# Side chains at a nanobody–resolvase interface

The target is a resolvase from Bacillota: MTKYGYARVSTASQSTKEQIQQLLENGVEKNIFSEKFTGTKRDRPKFNQLLDCLKPGDEIVVTELDRFARNTREALEIIEPLLDDNVTIKVLNLGTIENTSGE

The starting nanobody, numbered sequentially along its chain: QVQLVESGGGLVQAGGSLRLSCAASGSTFDYYSVGWYRQAPGKERELVAAISSSGRTEYADSVKGRFTISRDNAKNTVYLQMNSLKPEDTAVYYCNFRLGPLGFNPDGKYSYWGKGTPVTVSS

Co-folded model of the target and the binder:
């Protein structure tokens, strides 16, 4: 089981440094993927690289759900297939999503 | 939901070329890994080529150097360029879309298959 961190910073709100510190505090010391948010799916090369690394039993950690996806619909379309393949998603301000997202 | 439409199959003579297309619908195409599989009559379906969401590619040994997989995310489409075709390439070719890395189960709940496009290579 490998823990991967994902940090995505909007241009107007939070720095990537702050998200990385929270990930470190929650045991994600390496395997952190970070990128600036641009509002399009094609601008997520680090997220796509993270997806390439996943194996069943791995975990993705983000500080908040909106760092993972732009909205609830996109989040469900990504999370549900990952859960079905035994990948856990931990959202630090919400908790761990595993087996079923319900979202 | 992802809906897939394969096209580009047909009859071609050995040594010829075909370009297969797999066009997808859905809002998360950019996160999908795509595999081209083929199945000849009486044989098991086999992976031919795959491309990940980040653009990494894999090929079966039998097609390396002859086939090229590529993707155009603006068009939600994956292509398989098949050059130097041989009679043993005759099969129905299927595309498979799945979110996640190339190693995940192609038959899972969130894995999507096209109906297939037949390719016949005559000698």
């Amino acid at each position: 089981m490998t823990k991967y961190g994902y940090a995505r910073v909007s241009t107007a709100s939070q720095s990537t440094k702050e998200q990385i510190q929270q990930l470190l505090e929650n045991g994600v010391e390496k395997n952190i993927f970070s990128e600036k948010f641009t509002g399009t799916k094609r601008d997520r090369p680090k997220f796509n690289q993270l997806l390439d690394c996943l194996k069943p039993g791995d975990e993705i950690v983000v500080t908040e759900l909106d760092r993972f996806a732009r909205n609830t619909r996109e989040a469900l379309e990504i999370i549900e297939p990952l859960l079905d393949d035994n990948v856990t998603i931990k959202v630090l301000n919400l908790g761990t999503i595993e087996n079923t997202s319900g979202e | 939901q992802v809906q897939l439409v394969e096209s580009g199959g047909g009859l071609v003579q050995a040594g010829g070329s075909l370009r297969l297309s797999c066009a997808a619908s859905g809002s998360t195409f950019d996160y999908y890994s795509v595999g081209w599989y083929r199945q000849a009559p009486g044989k098991e379906r086999e992976l031919v080529a795959a491309i990940s969401s980040s653009g990494r590619t894999e090929y079966a040994d039998s097609v390396k150097g002859r086939f090229t997989i590529s993707r155009d995310n603006a068009k939600n489409t994956v292509y398989l360029q098949m050059n130097s075709l041989k009679p043993e390439d005759t099969a129905v070719y299927y595309c498979n879309f799945r979110l996640g890395p190339l190693g995940f189960n192609p038959d899972g709940k969130y894995s999507y298959w096209g109906k297939g496009t037949p390719v016949t290579v005559s000698s």

All structures and binding outcomes here are computed predictions, not experimental measurements.

## CDR1 and CDR3

Is binding increased, decreased or unchanged by the binder swaps Ser27→Met and Leu99→Ile?

Predicted binding increases, making this variant the running best. Met27 loses serine's hydrogen bonds to target Lys41 and Glu77, while binder Thr28 gains side-chain and backbone bonds to that glutamate. Ile99 covers target Ile78, Pro81 and Leu82, as leucine does. Neither swap can be credited alone.

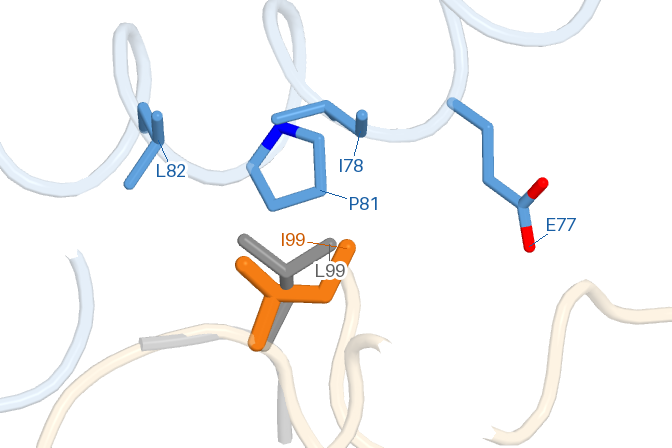
Leu99→Ile beside target Glu77, Ile78, Pro81 and Leu82, with the old side chain gray, the new one orange and target residues blue. Dashes in these pictures mark polar contacts in a single prediction; the text counts only contacts that most of the models share.

True or false: would Lys109→Arg with Tyr110→Gly outperform the running best?

False, the two are predicted to tie, so neither swap is kept. Gly110 gives up the ring's packing against target Glu80, Pro81 and Asp84. New salt bridges, from binder Arg109 to target Asp84 and binder Arg98 to target Asp85, may compensate.

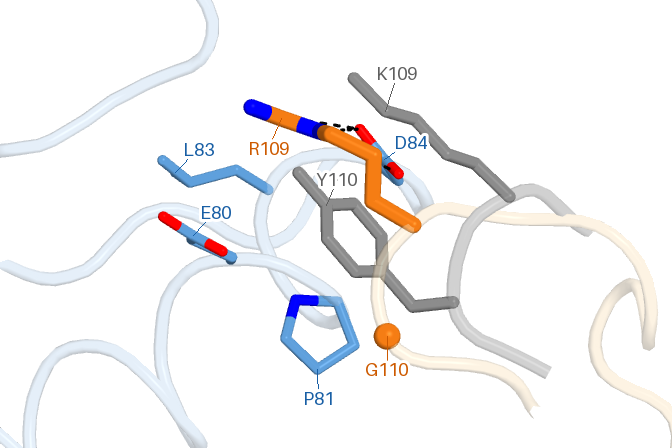
Lys109→Arg and Tyr110→Gly beside target Glu80, Pro81 and Asp84.

May I ask whether Asp30→Trp with Tyr31→Ile is bad news for binding?

It is predicted to be neither good nor bad, and the running best stands. Trp30 trades a salt bridge with target Arg42 for packing against Asp43, Arg44 and Asn48. Ile31 still meets target Phe47, Leu51 and Ile78 but loses tyrosine's hydrogen bonds to Arg44 and Glu74. Tryptophan's broad surface may offset the polar losses.

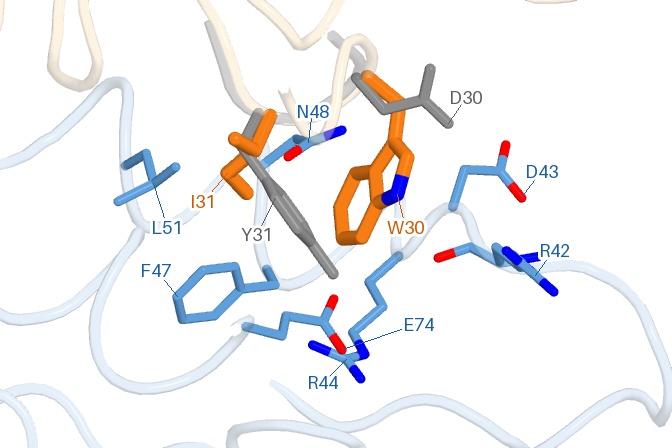
Asp30→Trp and Tyr31→Ile beside target Arg42, Arg44, Phe47 and Glu74.

## CDR2 and its neighbouring loops

Tyr32→Leu with Ser54→Ile: keep or toss?

Toss; predicted binding worsens sharply. Leu32 loses the hydrogen bond to target Glu77, and binder Thr28 loses its backbone bond there. Ile54 rests against target Asp52 where serine forms a hydrogen bond. New salt bridges from binder Arg56 and Arg98 apparently cannot make up the difference.

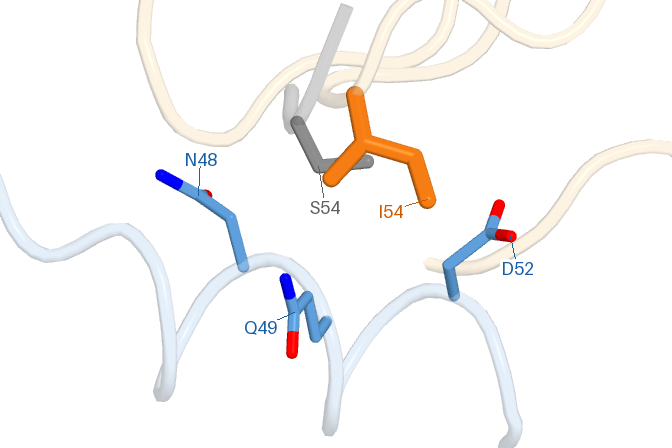
Ser54→Ile beside target Asn48, Gln49 and Asp52.

Would you estimate that Asp30→Thr with Ser53→Gly improves, impairs or maintains binding?

It is expected to maintain binding, and the running best stays. The salt bridge to target Arg42 and the hydrogen bond to Asn48 disappear, with both new residues only grazing that asparagine. Neither interaction therefore seems essential.

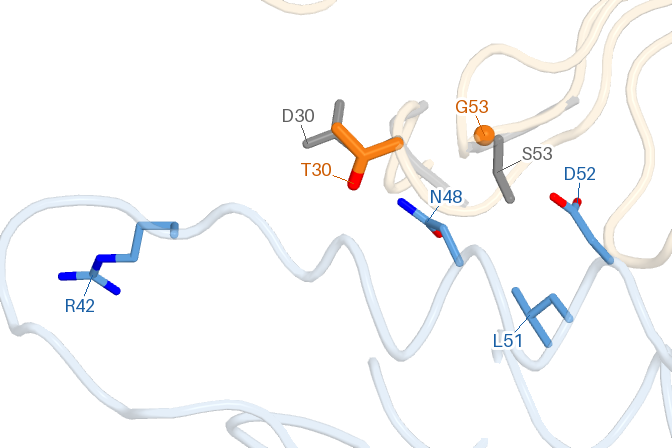
Asp30→Thr and Ser53→Gly beside target Arg42, Asn48, Leu51 and Asp52.

Does Ser53→Leu with Tyr110→Lys improve binding, or is it a liability?

It is a severe predicted liability and is dropped. In the running best, Ser53 hydrogen-bonds to target Asn48, and the binder's Tyr110 lies across target Glu80, Pro81 and Asp84. The variant cannot be placed reliably on the target, so its contacts offer no explanation.

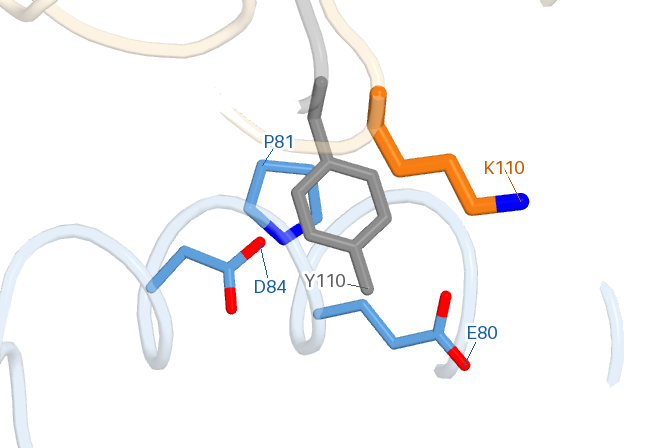
Tyr110→Lys beside target Glu80, Pro81 and Asp84.

Do Tyr31→Phe and Gly100→Ser leave binding increased, decreased or unchanged?

Computed binding decreases, so both are set aside. Phe31 retains most of the ring's packing but lacks the hydroxyl that bonds to target Arg44 and Glu74. Binder Ile99 also loses target Ile78. These losses may outweigh the new hydrogen bond from Ser100 to target Asp85.

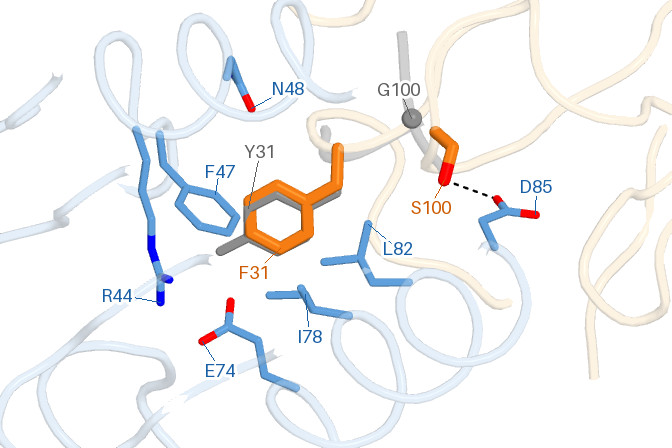
Tyr31→Phe and Gly100→Ser beside target Arg44, Phe47, Glu74 and Asp85.

True or false: would Tyr32→Val with Ser53→Glu outperform the running best?

False, it is predicted to underperform badly and is discarded. Target Glu77 loses its hydrogen bonds to binder positions 32 and 28, while Glu53 touches target Asn48 without serine's hydrogen bond. Both replacements of binder Tyr32 disturb its neighbour Thr28, suggesting that the tyrosine helps seat CDR1.

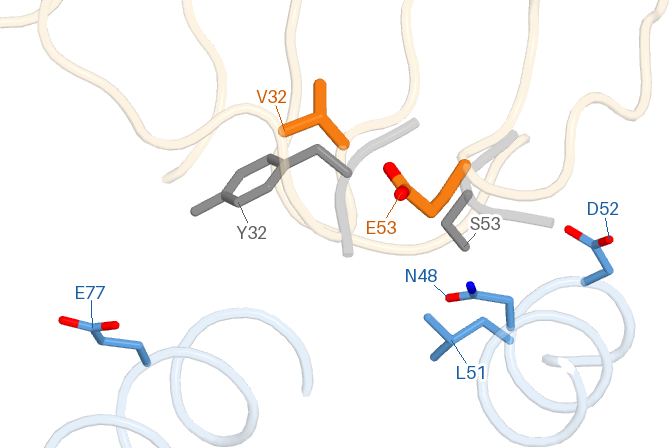
Tyr32→Val and Ser53→Glu beside target Asn48, Asp52 and Glu77.

If you don't mind my asking, is Ser54→Ala with Tyr110→Phe bad news for binding?

No, the prediction is good news, and this variant becomes the running best. Each swap removes a hydroxyl but preserves packing: Ala54 against target Asn48 and Gln49, and Phe110 against target Glu80, Pro81 and Asp84. Target Asp52 exchanges serine's hydrogen bond for a salt bridge with binder Arg56. Binder Arg98 gains a salt bridge to target Asp84 and a hydrogen bond to the Pro81 backbone. The benefit may come through these arginines.

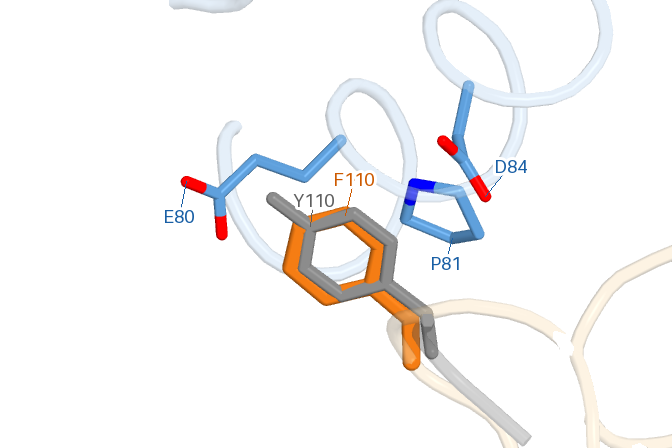
Tyr110→Phe beside target Glu80, Pro81 and Asp84.

## The target surface around Leu54 and Glu74

Met27→Tyr with Pro101→Tyr: keep or toss, binding-wise?

Toss; modelled binding is much worse. Tyr27 gains contacts with target Arg73, Glu74 and Glu77, and Tyr101 meets target Leu54 and Pro56 instead of Asp52 and Leu54. However, binder Tyr32 and the Thr28 backbone lose their bonds to target Glu77. The added bulk may displace more useful contacts than it creates.

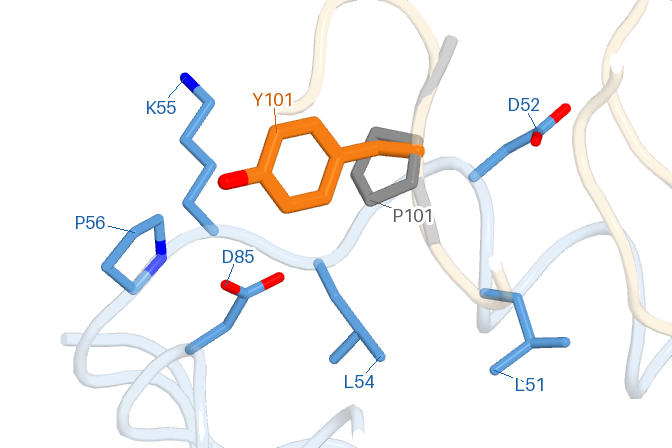
Pro101→Tyr beside target Asp52, Leu54 and Pro56.

Is Tyr31→Arg with Ser53→Val likely to improve, impair or maintain binding?

It is predicted to impair binding greatly and is not kept. No dependable bound arrangement emerges. Arginine may be poorly suited to replace a ring lying against the target's positive Arg44 and nonpolar Phe47, Leu51 and Ile78, though valine near target Asn48 could also contribute.

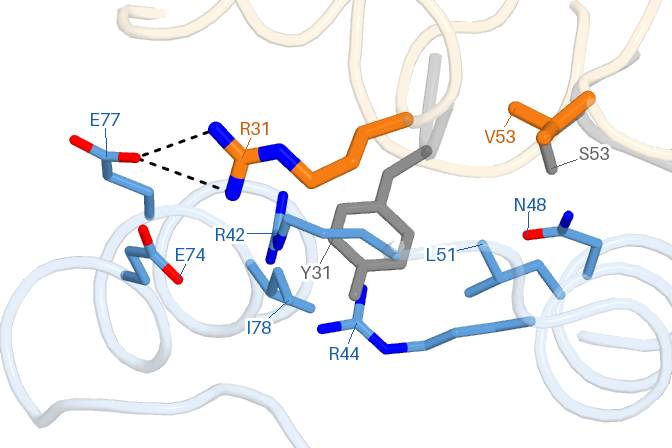
Tyr31→Arg and Ser53→Val beside target Arg44, Asn48, Leu51 and Glu74.

## CDR3 and the target's acidic residues

Does Arg98→Met with Phe110→Tyr improve binding, or is it a liability?

It is a predicted liability, so the running best stands. Uncharged Met98 loses the salt bridges to target Asp84 and Asp85 and the bond to the Pro81 backbone. Tyr110 covers the same residues as phenylalanine, making the missing arginine the likelier cause, although binder Ile99 also loses target Glu77 and Ile78.

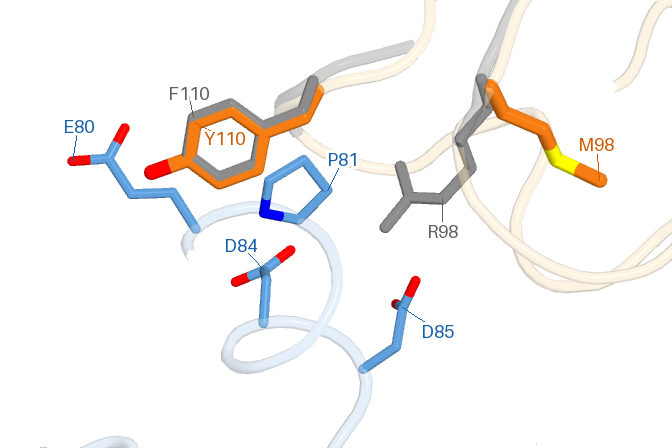
Arg98→Met and Phe110→Tyr beside target Glu80, Pro81, Asp84 and Asp85.

How would you classify binding after Arg56→Asn and Ile99→Val: increased, decreased or unchanged?

Decreased, by prediction, and neither swap is kept. Asn56 replaces the salt bridge to target Asp52 with a hydrogen bond. The smaller Val99 touches target Pro81 and Leu82 but loses Leu51, Glu77 and Ile78, and binder Arg98 loses its bridge to target Asp84. Reduced packing and charge pairing may both matter.

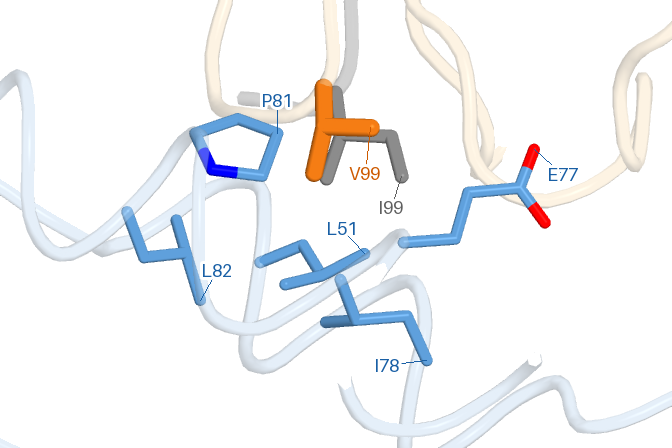
Ile99→Val beside target Leu51, Glu77, Ile78, Pro81 and Leu82.

True or false: would Met27→Lys with Phe104→Lys outperform the running best?

False, it is expected to fall far short and is dropped. Lys104 finds no lasting contact where phenylalanine rests against target Pro56 and Asp85, and Lys27 only brushes target Lys41. Binder Thr28 and Tyr32 also lose their hydrogen bonds to target Glu77. Positive charge alone seems insufficient on this acidic surface.

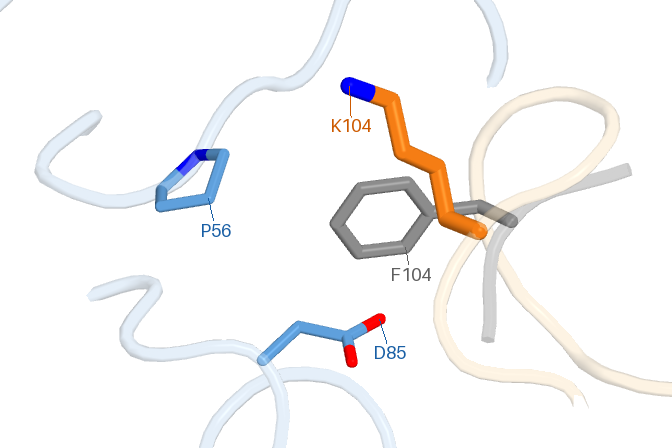
Phe104→Lys beside target Pro56 and Asp85.

May I ask whether Arg98→Asn with Ile99→Leu is bad news?

Yes, it is very bad news for predicted binding, and both are discarded. Short, neutral Asn98 loses arginine's links to target Pro81, Asp84 and Asp85. Leu99 keeps target Pro81 and gains Leu82 but leaves Leu51, Glu77 and Ile78, hinting that side-chain branching matters here.

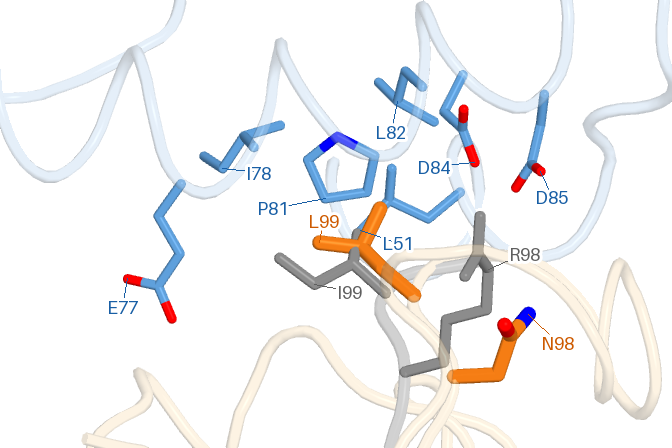
Arg98→Asn and Ile99→Leu beside target Leu51, Ile78, Pro81, Asp84 and Asp85.

Arg98→Glu with Phe110→Val: keep or toss?

Toss; computed binding worsens steeply, with no trustworthy placement on the target. Glu98 could repel target Asp84 and Asp85, which arginine pairs with, while Val110 offers less surface than the ring covering target Pro81.

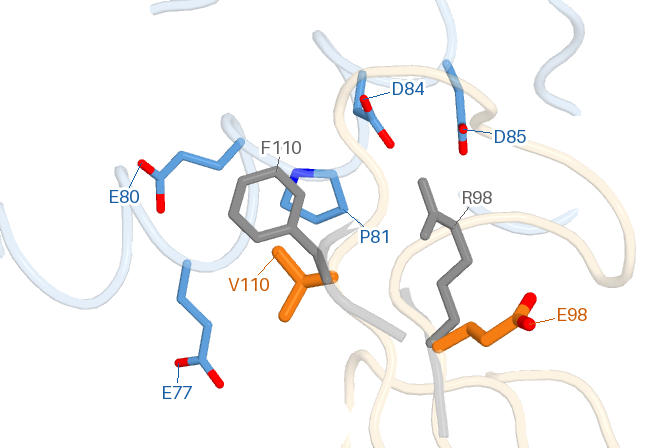
Arg98→Glu and Phe110→Val laid onto the running best's pose, beside target Glu80, Pro81, Asp84 and Asp85.

## The whole interface

The overall best design carries Ser27→Met, Ser54→Ala, Leu99→Ile and Tyr110→Phe: QVQLVESGGGLVQAGGSLRLSCAASGMTFDYYSVGWYRQAPGKERELVAAISSAGRTEYADSVKGRFTISRDNAKNTVYLQMNSLKPEDTAVYYCNFRIGPLGFNPDGKFSYWGKGTPVTVSS

It is predicted to bind far better than the starting nanobody, with moderate confidence in the modelled interface.

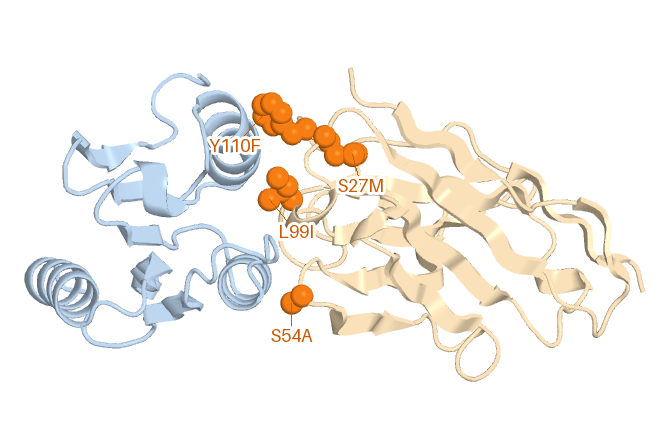
The final complex, with the target pale blue, the binder pale orange and side chains that differ from the start as orange spheres.

Because the swaps come in pairs, preferences at single positions are inferences. In CDR1, the predictions favor Tyr31, whose ring covers target Phe47, Leu51 and Ile78 while its hydroxyl bonds to Arg44 and Glu74, although isoleucine is tolerated alongside binder Trp30. They also favor binder Thr28 and Tyr32 hydrogen-bonded to target Glu77: every variant that loses the tyrosine's bond fares much worse.

Elsewhere, they favor arginines at binder positions 56 and 98, facing target Asp52 and Asp84/Asp85 respectively, with a small residue at binder position 54. Nonpolar packing comes from binder Ile99 against target Ile78 and Pro81, binder Pro101 against target Leu54, and binder Phe104 against target Pro56. Binder Phe110 suits target Pro81, though glycine paired with binder Arg109 matches a tyrosine there. Binder positions 30 and 53 tolerate threonine and glycine.

The predictions argue against removing or reversing the charge at binder position 98, enlarging position 53, replacing contacting aromatic rings with charged side chains, and adding bulk that costs CDR1 its bonds to target Glu77.